Engineer: The target is dihydrofolate reductase from Acidobacteriota: MRKIILALAMSLDGYIARENGDVDWLRMEDLTEAADEMKEFFASVDVILWGRKTYTKGLEMGGDIGMYGNKIKNYIFSRTPQTSEHENLQFVSENVNEFVRDLKRQEGKNIYLMGGGILAKTFFEAGLIDEIILSIQPTILGTGISLFLPHDKQTELELTDVKTRKSGSVQISYRMKKR

The starting antibody Fv is: VH: EVQLVQSGAEVKKPGASVKVSCKASGYTASLLQAYWVRQAPGQGLEWIGEINYLPDATNFNEKFKSRATLTVDTSTSTAYLELSSLRSEDTAVYYCARRGYDDYWGQGTLVTVSS VL: DIQMTQSPSSLSASVGDRVTITCKASQNIENLLAWFQQKPGKAPKGLIYSASKLYSGVPSRFSGSGSGTDFTLTISSLQPEDFATYYCQQYGHFRWTFGQGTKVEIK

This is the structural model for those sequences.
Amino acid sequence: MRKIILALAMSLDGYIARENGDVDWLRMEDLTEAADEMKEFFASVDVILWGRKTYTKGLEMGGDIGMYGNKIKNYIFSRTPQTSEHENLQFVSENVNEFVRDLKRQEGKNIYLMGGGILAKTFFEAGLIDEIILSIQPTILGTGISLFLPHDKQTELELTDVKTRKSGSVQISYRMKKR
Amino acid sequence: EVQLVQSGAEVKKPGASVKVSCKASGYTASLLQAYWVRQAPGQGLEWIGEINYLPDATNFNEKFKSRATLTVDTSTSTAYLELSSLRSEDTAVYYCARRGYDDYWGQGTLVTVSS
Amino acid sequence: DIQMTQSPSSLSASVGDRVTITCKASQNIENLLAWFQQKPGKAPKGLIYSASKLYSGVPSRFSGSGSGTDFTLTISSLQPEDFATYYCQQYGHFRWTFGQGTKVEIK
């Protein structure tokens, strides 16, 4: 089975974006320091999963988020059906959990869950996320979009890696423990 | 403050290649993504393509796909455009750019192709 | 590829005039449209992204509107520094395209 890896940046106080979706607080200099590691990570994946808001925000900022598609299939989860001319960019509007379970059963590399918070929550609650990689930024935002919404279920994690960055960011990697 | 500084003007003969560099300064901008636009004398803007270093993905205007190469050197924070098999119609000012929360453009590089 | 058609190709106006430039996309691009200003010998400068949002430092006399295929840039009261060429650019599809430009000249 393919693994779903949730990988994203987070403020020290647990936010992944400002309430309006902005990520202007991220330490972009970390990308230079981590470039080889990130290249290896992307070489290990052949699918990226996007929440619609995360995808739209990336495009509004002029990013090329959909352009990962030279080598990687991108799925954008949206309630509104839509088509794309890019062969490696596809919108998904039906039965999201079953679509993703089917992806996990196929042969391939790992699946990168780009976010956002609602999609991450949905797949976390469905037991679909296998690994979590967090870049903890040296920033207290005070408010914003939380990575994890309140819920009753406690989930145990196994630490697999820790890396510190010159910016003061700490990258922490976990594997989900089975019950 | 982010600045994009491009290499100097070039004069080339038809059939040659040119490589334009674009160095970013300031660490708040993404140095792993760049796009390129050109402008022939008296003409409008023409998108050439873009590169996202991670996962080393490129996307091109179909017109340039067979002749253009985009690369990024993360150790020097420098993006490169190489255009081969130059023709007189490739005479233009070439710009690198980055869109984000702010708009960033290089100063432009004049490439002149003449026999 | 998506064609972006600007109207008019050029216009003459006086300081203080209200100027309207339109941009039509050959396919739906939602709100993923930017406007740029370019003065002779200078790099383009971003004015508006996402059809209607101003970049920081852009004067409030600039505004953008529209969605889908029809977009408008408006300068509410033209200033001497606004005589330039204006371009729309779509980024709703993976192959970005510019409009052909609109030159705003002194009458």

Where does it sit?

Analyst: Mainly against target helices around Leu31 to Phe42 and Leu59 to Tyr68, plus the loop at Asp22 to Asp24. Antibody residues carry HC or LC for heavy or light chain, numbered sequentially along each; unlabelled residues are the target's. All structures and binding effects here are computed, not measured.

Engineer: What about arginine in place of HC Ser30, histidine in place of HC Asn52 and tyrosine in place of HC Asn59?

Analyst: That mutant ranks lower than the start. The arginine gains a salt bridge to Asp36 and the tyrosine reaches Tyr68, but the histidine only grazes Asp64, where asparagine packed. No single substitution can be blamed.

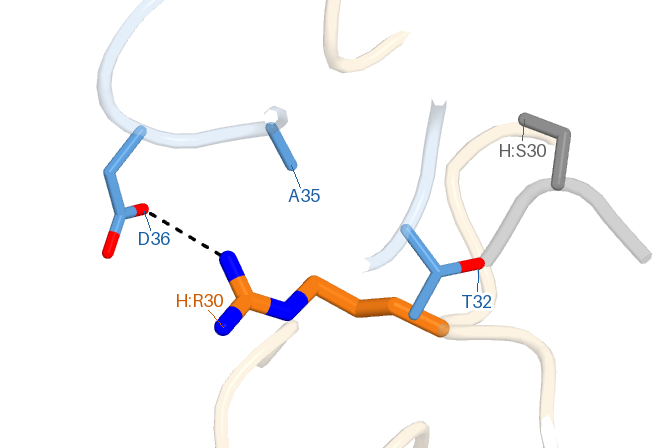
Arginine (orange) in place of HC Ser30 (gray), with target Thr32, Ala35 and Asp36 (blue). These views use one predicted model apiece and draw its polar contacts as dashes; the text counts only contacts that most of the models share.

Engineer: Phenylalanine in place of HC Leu54, tryptophan in place of HC Asn59 and proline in place of LC Arg95?

Analyst: It ranks higher, becoming the best design so far. Like leucine, phenylalanine lies against Met38, Lys39 and Phe42, a largely greasy helix face. The tryptophan merely brushes the stretch around Gly66, and LC position 95 has no lasting contact either way.

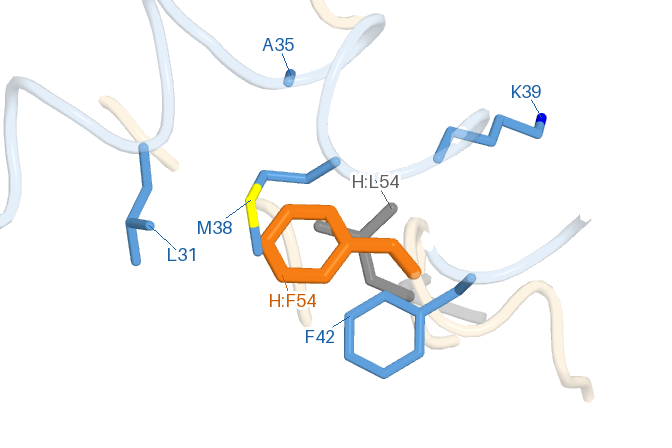
Phenylalanine in place of HC Leu54, near Met38, Lys39 and Phe42.

Engineer: And leucine back in place of HC Phe54, alone?

Analyst: This is predicted to bind worse, so phenylalanine itself matters. Both touch the same residues, but the larger ring probably fills that surface better.

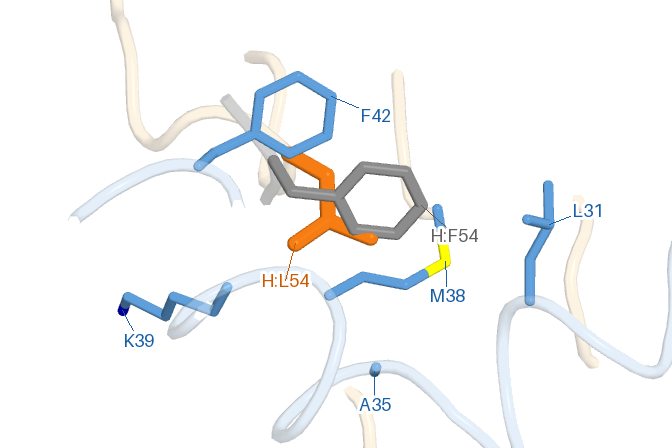
Leucine in place of HC Phe54, near Met38, Lys39 and Phe42.

Engineer: Leucine in place of LC Ser50, with tyrosine in place of LC Phe94?

Analyst: The ranking is essentially unchanged, so neither is kept. Leucine adds Leu59 to serine's Glu60 contact, and tyrosine trades packing on Ile65 for hydrogen bonds to Asp64 and the Gly66 backbone. Contacts lost elsewhere may offset these.

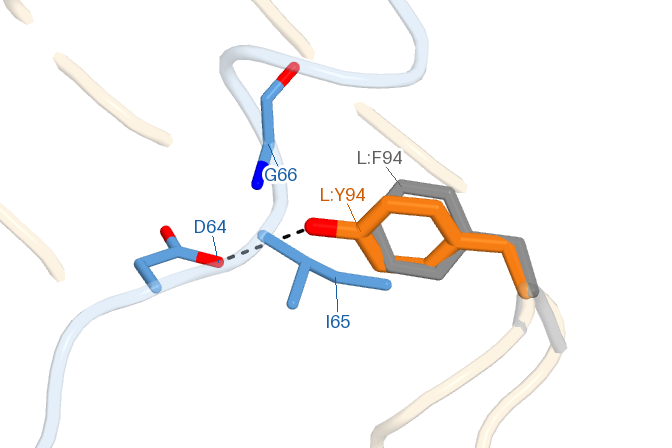
Tyrosine in place of LC Phe94, beside Asp64, Ile65 and Gly66.

Engineer: Leucine in place of HC Tyr27, and asparagine in place of HC Thr58?

Analyst: The pair underperforms badly in silico. HC position 27 goes from skimming Met28 to skimming Glu29, and HC position 58 stays off the target. The contacts don't explain so large a drop.

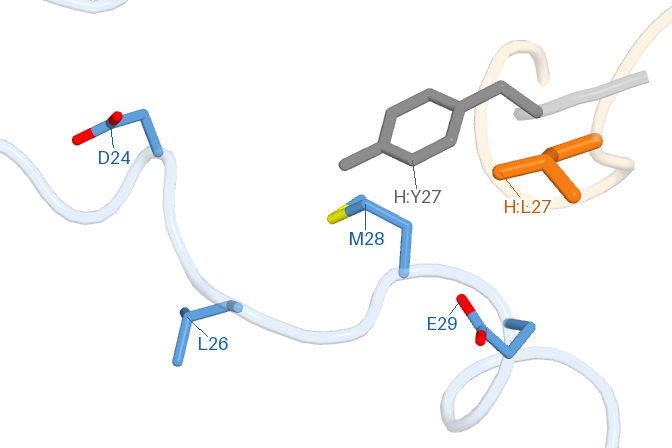
Leucine in place of HC Tyr27, near Met28 and Glu29.

Engineer: Lysine in place of HC Tyr53, and asparagine in place of HC Pro55?

Analyst: By the model, it is far less likely to bind, and has no reliable pose. The tyrosine lay against Ala35 and Lys39 and hydrogen-bonded to Asp36; the proline touched Phe42 and Met67. Polar replacements may suit those hydrophobic contacts poorly.

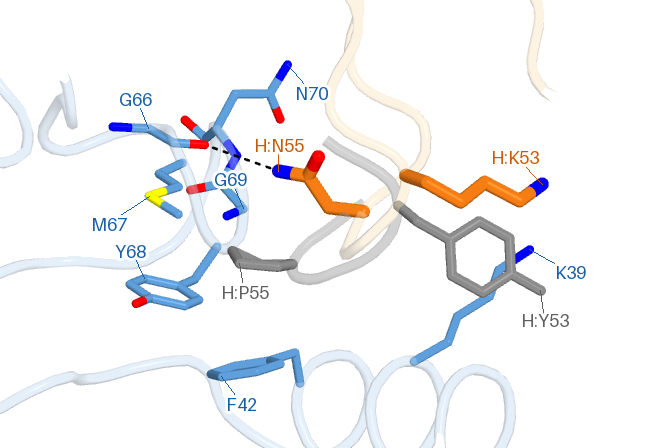
Lysine in place of HC Tyr53 and asparagine in place of HC Pro55, with Lys39, Phe42 and Met67.

Engineer: Tryptophan in place of HC Tyr53, with phenylalanine in place of HC Arg99?

Analyst: This ranks far lower, with no dependable placement. Tryptophan lacks the hydroxyl for Asp36, and the arginine that touched Gly62 is gone; either could matter.

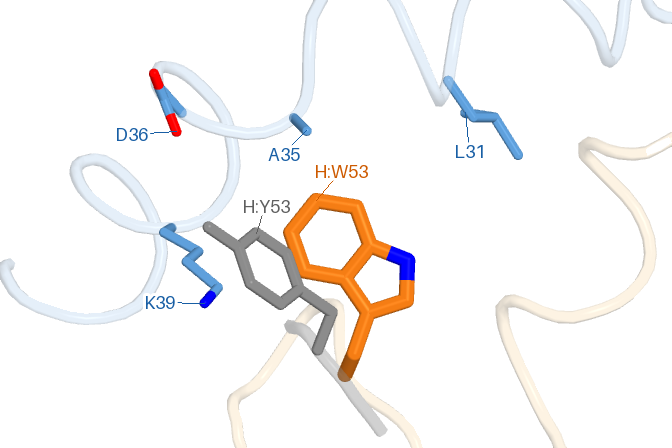
Tryptophan in place of HC Tyr53, with Ala35, Asp36 and Lys39.

Engineer: Just phenylalanine in place of HC Tyr53?

Analyst: That is predicted to destabilize the complex. Only the hydroxyl is removed, yet the ring also loses its hold on Ala35 and Lys39, suggesting the Asp36 hydrogen bond anchors it.

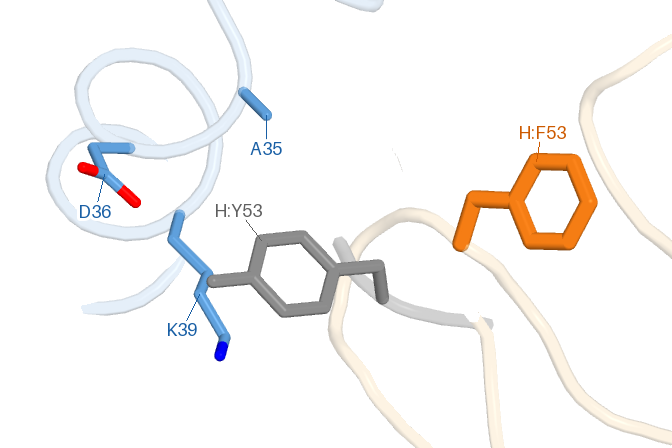
Phenylalanine in place of HC Tyr53, with Ala35, Asp36 and Lys39.

Engineer: Threonine in place of LC Phe94?

Analyst: It outperforms in silico and is now the best design so far. Phenylalanine packed on Ile65; threonine hydrogen-bonds to Asp64 through side chain and backbone, and LC Trp96 bonds to Asp64 too. Tyrosine also reached Asp64 without a net gain in its mutant, so small size may matter alongside the hydroxyl.

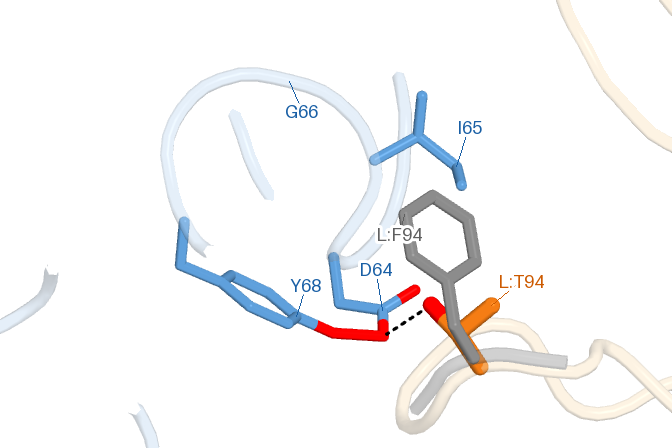
Threonine in place of LC Phe94, beside Asp64 and Ile65.

Engineer: Asparagine in place of HC Asp56, tyrosine in place of HC Arg99 and glutamate in place of LC Leu32?

Analyst: Predicted binding is much worse, and no convincing pose emerges. The aspartate's salt bridge to Lys39 is forfeited, and a negative charge replaces leucine's packing on Leu59 and Glu60, plausibly repelling the latter. The arginine only brushed Met61.

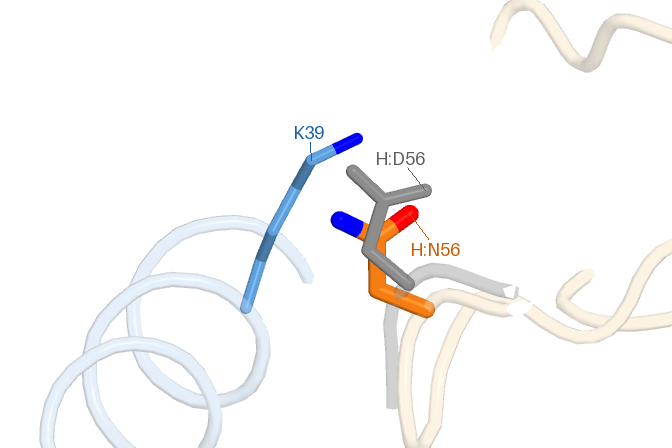
Asparagine in place of HC Asp56, with Lys39.

Engineer: Leucine in place of HC Tyr101, and glycine in place of both LC Leu32 and LC Ser50?

Analyst: The mutant ranks lower. Tyrosine spanned Asp22 to Asp24 and Met61, hydrogen-bonding to the Val23 backbone; leucine keeps only Met61. The glycines surrender most packing on Leu59 and Glu60. Lost surface is the likely cost.

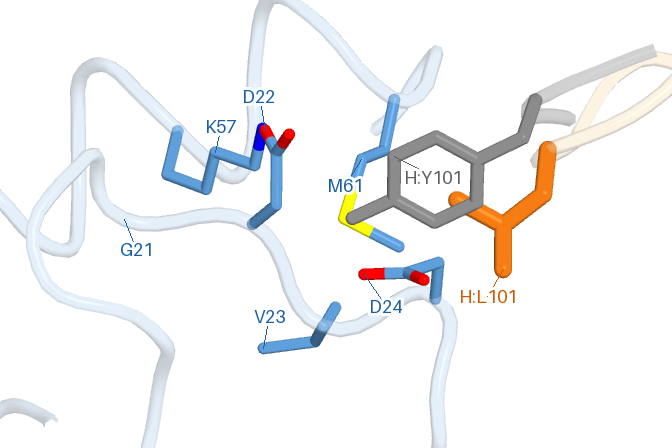
Leucine in place of HC Tyr101, with Asp22, Val23, Asp24 and Met61.

Engineer: Alanine in place of HC Pro55, and asparagine back in place of HC Trp59?

Analyst: Together they are predicted to stabilize the complex, giving a new best design so far. Alanine touches Tyr68 where proline touched Phe42, and asparagine rests on Gly66 where tryptophan covered Ile65, Tyr68 and Gly69. Smaller residues may let this loop settle better, though their shares are unresolved.

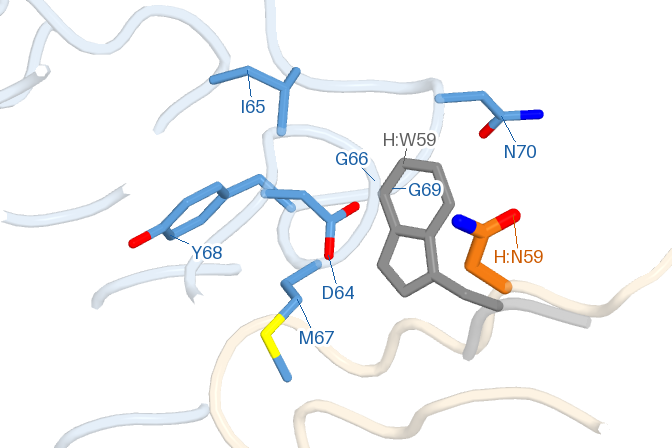
Asparagine in place of HC Trp59, near Ile65, Gly66 and Tyr68.

Engineer: Tyrosine in place of HC Gly100?

Analyst: It ranks about level and isn't kept. Glycine grazed Met61, while the ring reaches Met28, apparently to little benefit.

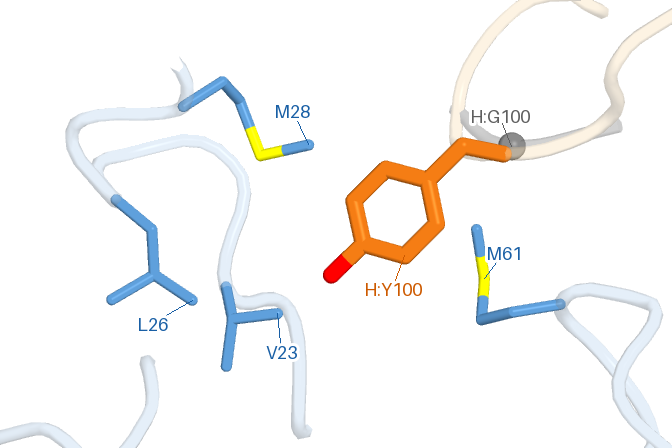
Tyrosine in place of HC Gly100, near Met28 and Met61.

Engineer: Proline back in place of HC Ala55, with valine in place of LC Leu33?

Analyst: The model finds this much less likely to bind. Proline adds Phe42 and Ile72 to the Tyr68 contact, but HC Asn52 loses its hydrogen bond to the Met67 backbone, and HC Asp56 its salt bridge. Proline may constrain the loop, though the valine, off the interface like the leucine, could contribute.

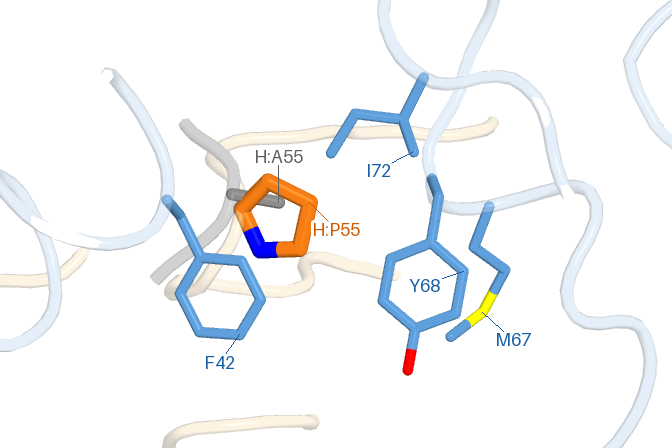
Proline in place of HC Ala55, with Phe42, Tyr68 and Ile72.

Engineer: Leucine in place of HC Phe54 in this newer background?

Analyst: It underperforms in silico again. Leucine keeps Ala35, Met38 and Phe42 but misses Leu31, consistent with the ring's greater reach mattering.

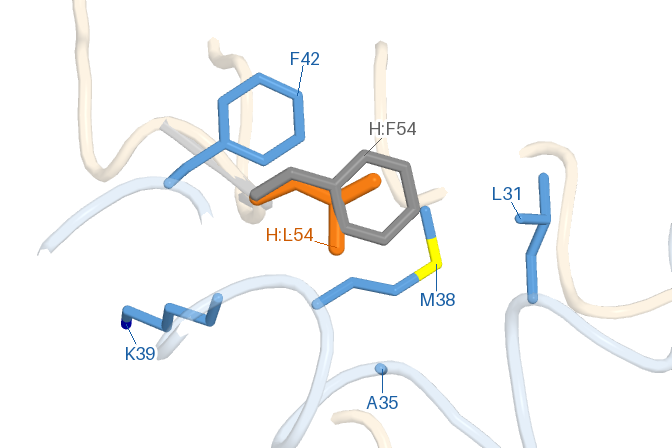
Leucine in place of HC Phe54, with Leu31, Ala35, Met38 and Phe42.

Engineer: Arginine in place of LC Tyr91?

Analyst: That ranks far lower. Tyrosine lay against Glu60 and Gly62 and hydrogen-bonded to the Glu60 backbone. Arginine scarcely reaches Gly62 and Asp64, so opposite charge seems a poor substitute for a well-seated ring.

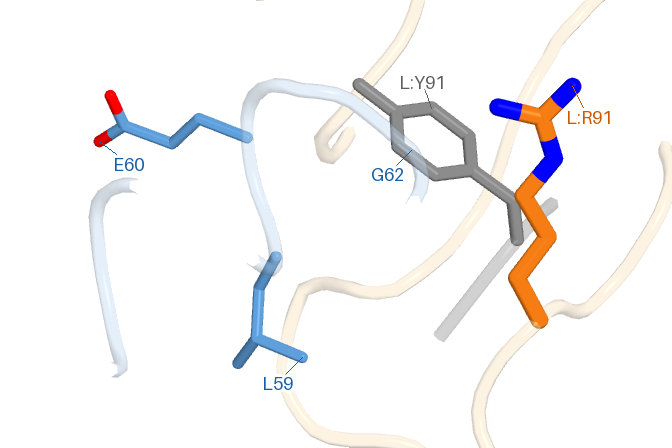
Arginine in place of LC Tyr91, near Glu60 and Gly62.

Engineer: Which design is best overall?

Analyst: The one carrying HC Phe54, HC Ala55, LC Thr94 and LC Pro95. It ranks far higher than the start, with a confidently predicted interface: VH: EVQLVQSGAEVKKPGASVKVSCKASGYTASLLQAYWVRQAPGQGLEWIGEINYFADATNFNEKFKSRATLTVDTSTSTAYLELSSLRSEDTAVYYCARRGYDDYWGQGTLVTVSS VL: DIQMTQSPSSLSASVGDRVTITCKASQNIENLLAWFQQKPGKAPKGLIYSASKLYSGVPSRFSGSGSGTDFTLTISSLQPEDFATYYCQQYGHTPWTFGQGTKVEIK

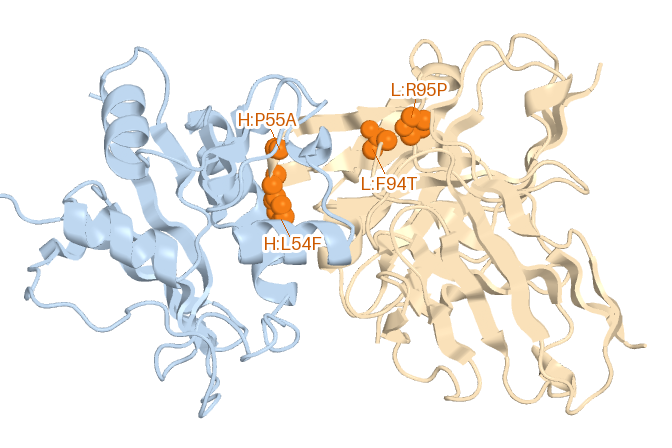
The final complex, target pale blue and binder pale orange, with side chains differing from the start as orange spheres.

Engineer: What does this target want from a binder?

Analyst: The predictions favor phenylalanine at HC 54 against Leu31, Ala35, Met38 and Phe42, tyrosine at HC 53 for Asp36, and tyrosine at LC 91 against Glu60. They also favor threonine at LC 94, although its Asp64 bonds don't persist in the final model.

Evidence from combined substitutions is less certain, but supports alanine at HC 55, aspartate at HC 56 for Lys39, tyrosine at HC 101 on the Val23 loop and leucine at LC 32 against Leu59. The predictions argue against shrinking the anchoring rings, removing the HC Tyr53 hydroxyl, or trading packed side chains for charged ones.